The target here is a tetratricopeptide repeat domain protein from the bacterium Alcanivorax, and the binder is a 75-residue minibinder. All structures and binding effects below were computed; nothing was measured in a lab.

Target sequence: MSADDLGHIATLVRAAKRFPSHRRCLLGRALRIAQQALSCNAENHLAIRWLGVIWWQLGERRRGRALLYAAEVKALRGVS

Starting binder: MSKKLQKKLDAAADLVVEVEDEETQDIMFNFLTDQFDEPGGSVESFRKALKELKEEHPDHPSLKKLIEKILKLVQ

Here is the predicted structure of the unmutated complex.
Amino acid sequence: MSADDLGHIATLVRAAKRFPSHRRCLLGRALRIAQQALSCNAENHLAIRWLGVIWWQLGERRRGRALLYAAEVKALRGVS
Amino acid sequence: MSKKLQKKLDAAADLVVEVEDEETQDIMFNFLTDQFDEPGGSVESFRKALKELKEEHPDHPSLKKLIEKILKLVQ
Repeated sequence: MSADDLGHIATLVRAAKRFPSHRRCLLGRALRIAQQALSCNAENHLAIRWLGVIWWQLGERRRGRALLYAAEVKALRGVS
Repeated sequence: MSKKLQKKLDAAADLVVEVEDEETQDIMFNFLTDQFDEPGGSVESFRKALKELKEEHPDHPSLKKLIEKILKLVQ
């Protein structure tokens, strides 16, 4: 479930780089999947990392950077 | 990559972007991005790879139908 969603997010982000006419649509779909994954598990640091990546690519660098830091903090607490 | 192949890949992406089934869309966008990144790719190799992908997933009717639609579109 979570792993399938993360794989699909990665696929959409990669596709957005290759098919720029669909960039906003693909990043938007990836964003919604990541948000849904986070609503199911607020501690899902991989979903938070993807949100950071997606917002960064949408031009929201400050929001993206903040999310990447938050994901790193959660990963250190959860993985180790 | 040639302009002709790029146009075919873009046309295929237009179809895949509207797919509701996430598994089908995942498989197809992974495939299309791999084809985009394939050095020396051609329309012929793209069509051959599409046919091979269809055979790799014999029990996947949604994917099969999409591949057949793409094959007709990029003839």

The site on the target is mostly helical. G7, H8, T11, L12, R14, A15 and R18 line one stretch, C25, L26 and R29 another, and F19 and H22 sit in loops. It mixes greasy patches with three arginines. The binder meets it with two helices and the loop between them. In the starting model, helix 1 placed A13 and V17 against F19, H22 and L26, while helix 2 carried F29, F36 and a run of polar and acidic residues facing the histidine and arginines.

The first variant combined V19A, F29Q and F36Y. Together, these mutations were predicted to render the binder much less potent at binding the target, so the parent stayed as it was. In the parent, V19 in the loop made a backbone hydrogen bond to the target's R29, F29 packed on L12, A15 and L26, and F36 packed on R18 and F19. The variant had no reliably modelled interface. One likely factor is F29Q, which puts a polar side chain where a greasy one had greasy neighbors, but the three mutations were not separated.

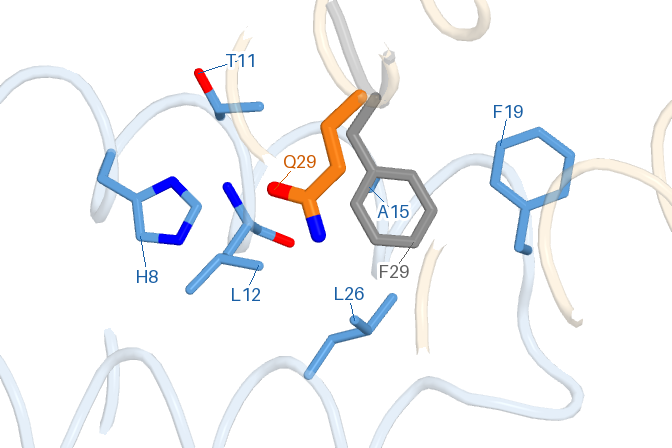
F29Q laid onto the earlier design's pose, with the old side chain in gray, the new one in orange and target residues H8, T11, L12, A15, F19 and L26 in blue. Throughout, dashed lines are the polar contacts of just the one model drawn; the description keeps to bonds found in a majority of the models.

Next came E18K, on helix 1. Quick pass on E18K: it seems to help binding, according to the model, and it was carried into the new parent. Neither the glutamate nor the lysine held a steady contact with the target, and elsewhere the binder's F29 lost its packing on L12. The contacts therefore don't explain the gain.

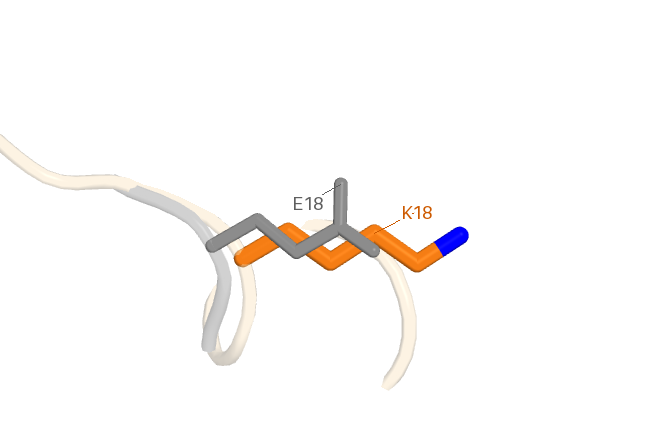
E18K, with no target residue close enough to be drawn.

Q25N shortened a side chain on helix 2. The Q25N variant's grip on the target was predicted to be much looser than before, and Q25 was kept. Q25 had packed on H8 and R29 and hydrogen-bonded to R29. With asparagine, the model gave no dependable placement. The shorter side chain may not have reached as well, though it keeps the same kind of polar group.

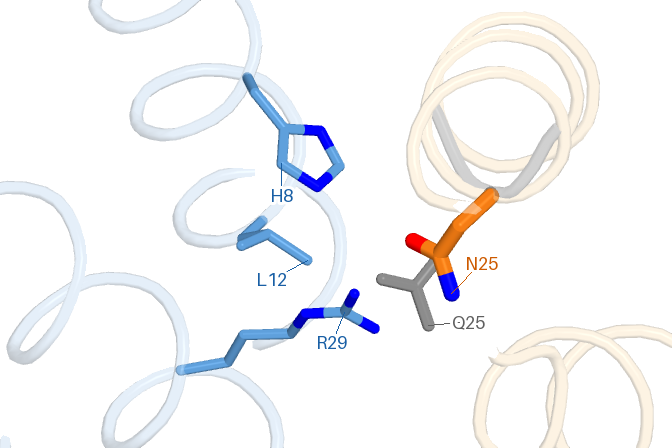
Q25N laid onto the earlier design's pose, with target residues H8, L12 and R29.

Another variant joined V17A on helix 1 with E22D and D37N on helix 2. With these three, binding came out much weaker than for the running best in the prediction, and none was kept. V17 had packed on H22 and L26, E22 on H8, and D37 had formed salt bridges with R14 and R18. The variant's interface could not be modelled with confidence. D37N removes a negative charge that faced two arginines, which probably hurt, but the blame can't be divided among the three.

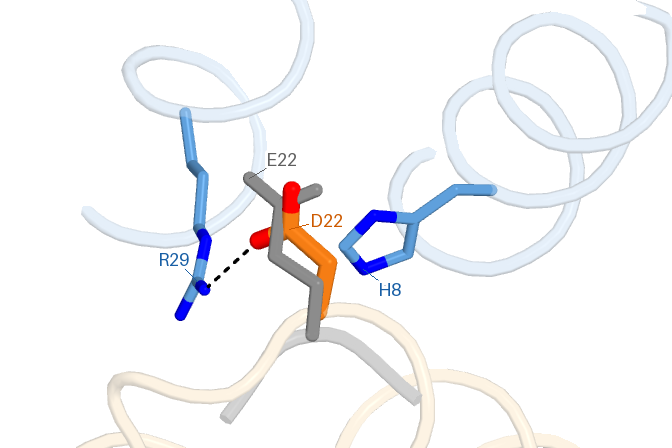
E22D, with target residues H8 and R29.

A13Y, D26Y and D34R were then tried together. If all three are made, binding to the target is likely to be much poorer, the model suggested, and the parent was unchanged. A13 had packed on F19, D26 had packed on and hydrogen-bonded to H8 and T11, and D34 had formed a salt bridge with R14. None of these contacts could be placed reliably in the variant. D34R sets a positive charge near a positive arginine, so repulsion is a plausible contributor.

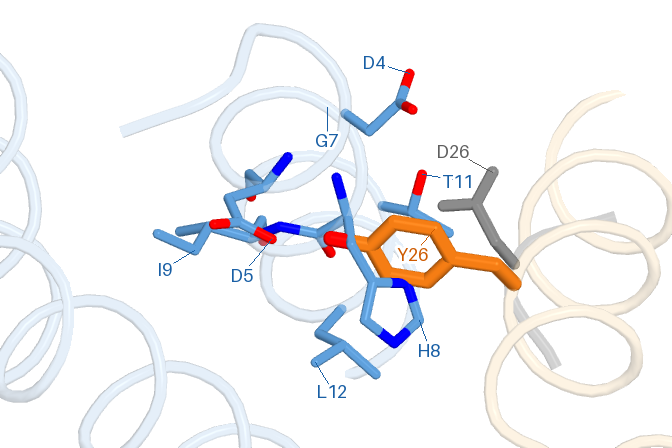
D26Y laid onto the earlier design's pose, with target residues D4, D5, G7, H8, I9, T11 and L12.

The next pair was T33Y and F36N, both on helix 2. In the presence of T33Y and F36N, predicted binding to the target appeared strongly diminished, and both were dropped. T33 had hydrogen-bonded to R14 and packed on R14, A15 and R18, while F36 had covered R18 and F19. The modelled complex lost its definition. Tyrosine is far bulkier than threonine, and asparagine gives up the greasy surface of phenylalanine; either could be responsible.

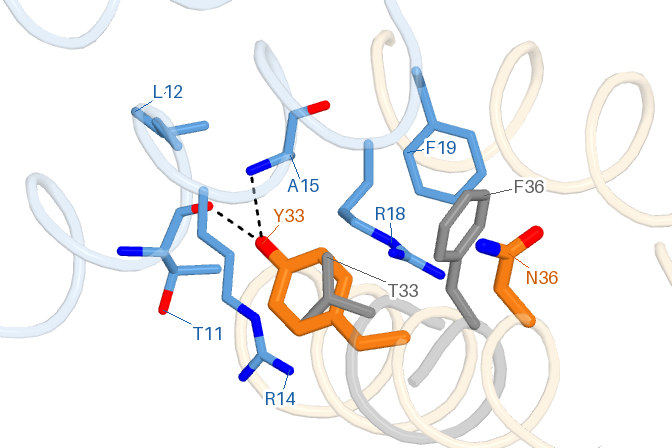
T33Y and F36N, with target residues T11, L12, R14, A15, R18 and F19.

F36M tested position 36 alone. It was predicted to render the binder less potent at binding the target, so F36 stayed. Methionine still packed on R18 and F19, and the binder's F29 even gained packing on L12. The list of contacts thus doesn't account for the loss. What methionine lacks is an aromatic ring, which may have mattered beside an arginine and a phenylalanine.

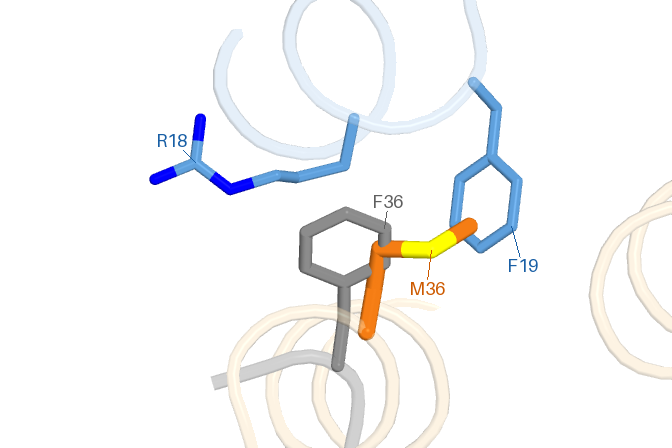
F36M, with target residues R18 and F19.

The following variant carried D10N on helix 1, plus E22D and T33V on helix 2. Quick pass on the trio: it seems to help binding in the model, and all three mutations joined the parent. Residue 10 only grazed F19 before and after. D22 still packed on H8, and still sat near the target's like-charged D5, but now formed a salt bridge with R29. V33 lost the hydrogen bond to R14 yet kept its packing on R14, A15 and R18. Elsewhere, N30 gained a hydrogen bond to R14 and D37 lost its salt bridge there. The new charge pair at R29 is a reasonable explanation, but the three were never tested apart.

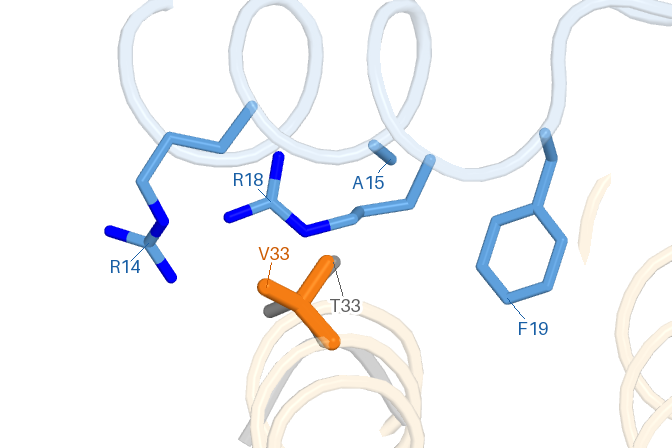
T33V, with target residues R14, A15, R18 and F19.

N30E changed a polar residue in the middle of helix 2. The N30E variant's grip on the target was predicted to be looser than before, and N30 was retained. Asparagine had hydrogen-bonded to T11 and R14 and packed on T11; glutamate only brushed both. Its negative charge might have been expected to suit R14, but no salt bridge formed, and the longer side chain probably fitted less well.

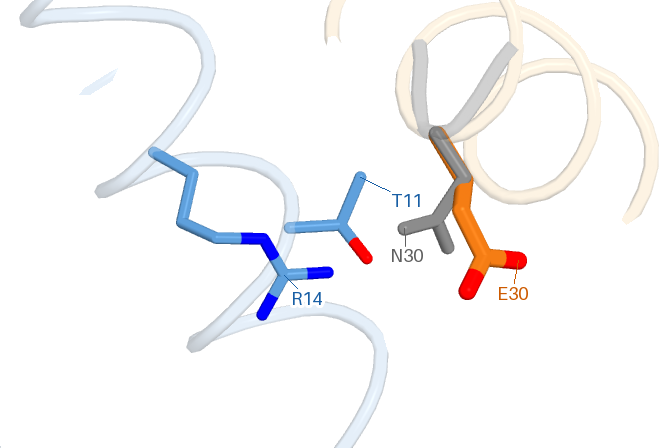
N30E, with target residues T11 and R14.

Q25N then came back, this time paired with F36H. With Q25N and F36H, binding was predicted to come out stronger than for the running best, and both were carried forward. N25 kept a hydrogen bond to H8 and packing on H8 and R29, but lost the hydrogen bond to R29. H36 kept R18 and gave up F19. F29 also lost contact with F19, and N30 lost its hydrogen bond to and packing on T11. With so many contacts gone, the contacts don't explain the gain. Q25N had looked harmful alone in an earlier parent, so its effect seems to depend on the rest of the design.

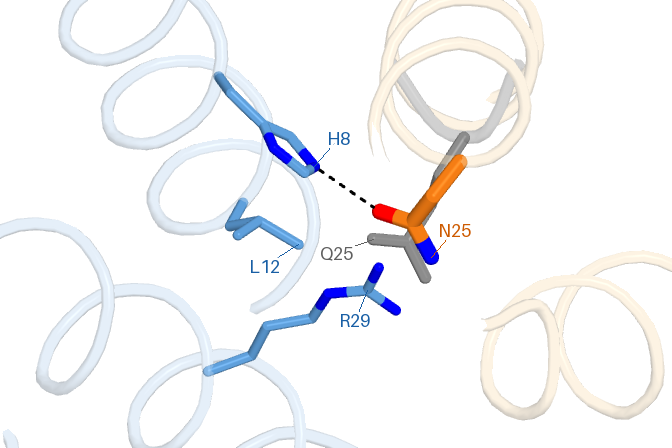
Q25N, with target residues H8, L12 and R29.

N25M followed in this new parent. If N25M is made, binding to the target is likely to be much poorer, by the model's estimate, and N25 stayed. Methionine packed on H8, L12 and R29, more neighbors than before, and elsewhere F29 regained F19 and N30 regained its hydrogen bond to T11. What disappeared was the hydrogen bond to H8, which methionine's side chain is poorly suited to replace. That may be why the extra packing did not pay.

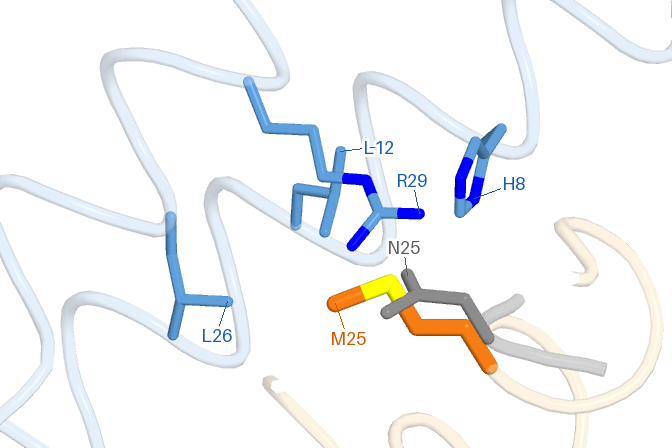
N25M, with target residues H8, L12, L26 and R29.

Position 30 was revisited with N30D. In the presence of N30D, predicted binding to the target appeared essentially unaffected, and the parent kept its asparagine. N30 by now made only slight contact with T11 and R14, whereas D30 formed a salt bridge with R14. A new charge pair in the model brought no predicted gain, perhaps because the cost of stripping water from both charges offset it.

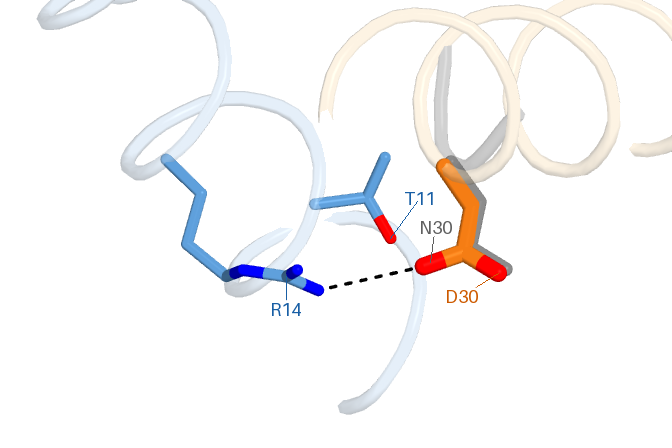
N30D, with target residues T11 and R14.

A13L, D26F and D37E were combined next. Together they were predicted to render the binder much less potent at binding the target, and the parent was left alone. A13 had packed on F19, D26 had packed on H8 and hydrogen-bonded to T11, and D37 had paired with R18. No trustworthy interface emerged from the variant. Phenylalanine cannot replace the aspartate's hydrogen bond to T11, which is one candidate cause among three.

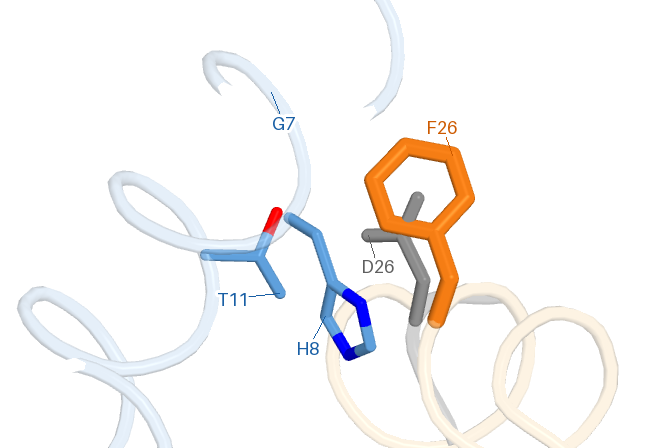
D26F, with target residues G7, H8 and T11.

Another variant paired L9Y on helix 1 with E20R in the loop. Quick pass on L9Y and E20R: they seem to hurt binding badly in the model, and neither was kept. L9 had packed on F19, and E20 had made a backbone hydrogen bond to R29. The variant's contacts were not reliably resolved. Although that hydrogen bond does not need the glutamate side chain, an arginine there brings positive charge close to R29, which may have been unfavorable.

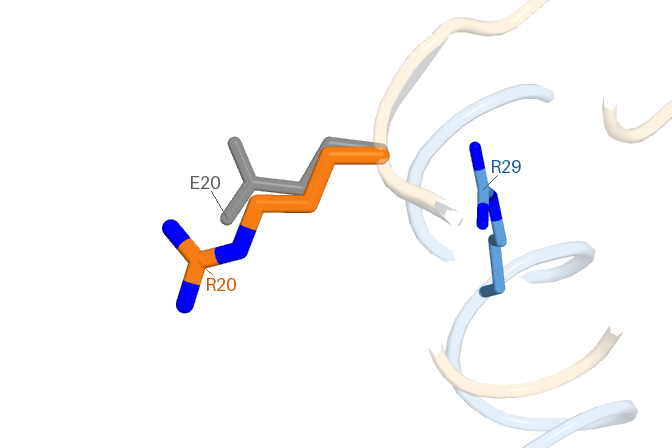
E20R laid onto the earlier design's pose, with target residue R29.

A13D and D22E were also tried as a pair. The variant's grip on the target was predicted to be much looser than before, and A13 and D22 remained. A13 had packed on F19; D22 had packed on H8 and formed the salt bridge with R29. Neither new residue could be placed with confidence. A charged aspartate is a poor partner for greasy F19, so A13D is a plausible culprit, though D22E was not ruled out.

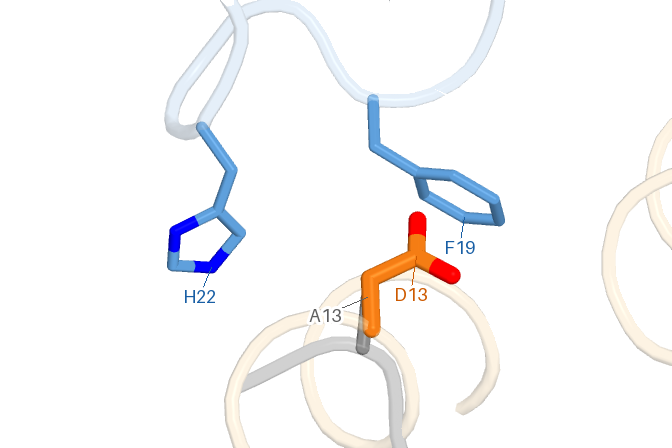
A13D laid onto the earlier design's pose, with target residues F19 and H22.

The last variant held D14T on helix 1, with N25I and V33D on helix 2. With these mutations, binding was predicted to come out much weaker than for the running best, so the parent stood. D14 had hydrogen-bonded to H22, N25 had hydrogen-bonded to H8 and packed on H8 and R29, and V33 had packed on R14, A15 and R18. The model lost confidence in all of these. Isoleucine has no polar group to bond with H8, which may be part of the reason.

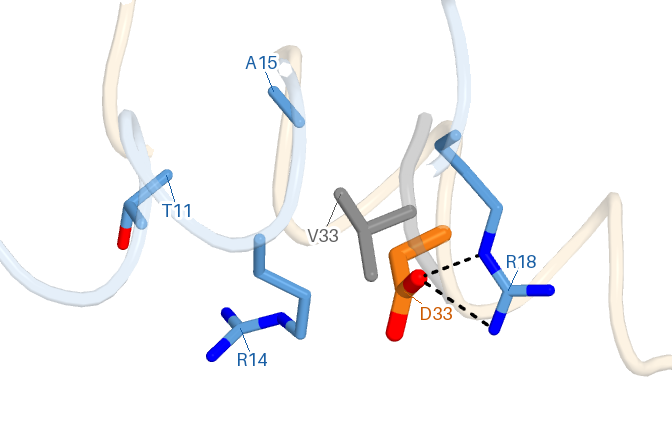
V33D, with target residues T11, R14, A15 and R18.

The best design overall therefore carries D10N, E18K, E22D, Q25N, T33V and F36H, and is predicted to bind far better than the start.

Final binder: MSKKLQKKLNAAADLVVKVEDDETNDIMFNFLVDQHDEPGGSVESFRKALKELKEEHPDHPSLKKLIEKILKLVQ

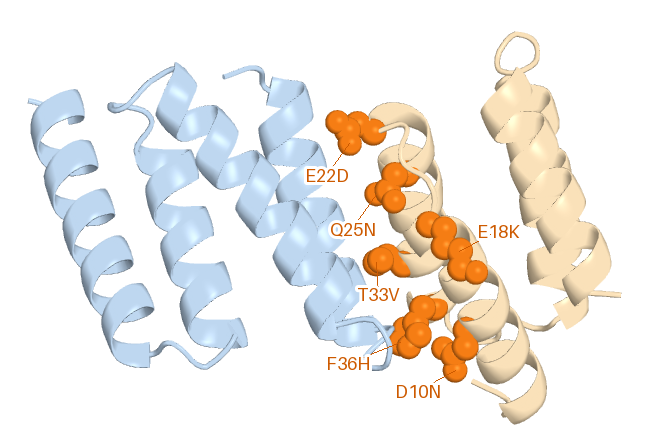
The whole final complex, with the target in pale blue, the binder in pale orange and the side chains that differ from the start as orange spheres.

What does this target want from a binder? The predictions favor a greasy core framed by polar and acidic contacts. On helix 1, L9 and A13 pack on F19, V17 covers H22, C25 and L26, and D14 hydrogen-bonds to H22. Tyrosine, leucine and aspartate at 13 all appeared in failing combinations, so small alanine looks the safest choice, though none was tested alone. In the loop, the backbones of V19 and E20 both reach R29.

On helix 2, F29 should stay greasy against A15 and L26, and L32 against F19. D22 and D37 offer negative charge to R29 and R18, while D26 hydrogen-bonds to T11; every variant that changed D26 or D37 fared badly, always alongside other mutations. Position 25 favors a polar side chain that can bond to H8: methionine alone was costly, and asparagine helped only alongside F36H. Position 33 accepted valine beside R14, A15 and R18, but not tyrosine or aspartate in their combinations. Position 36 seems to prefer an aromatic ring over methionine, with histidine working in its pairing, although tyrosine failed in a group.

Three things are best avoided: positive charge facing the arginines, polar swaps in the greasy core, and the assumption that more contacts mean better binding. N25M gained packing and N30D gained a salt bridge, yet neither was predicted to improve the design.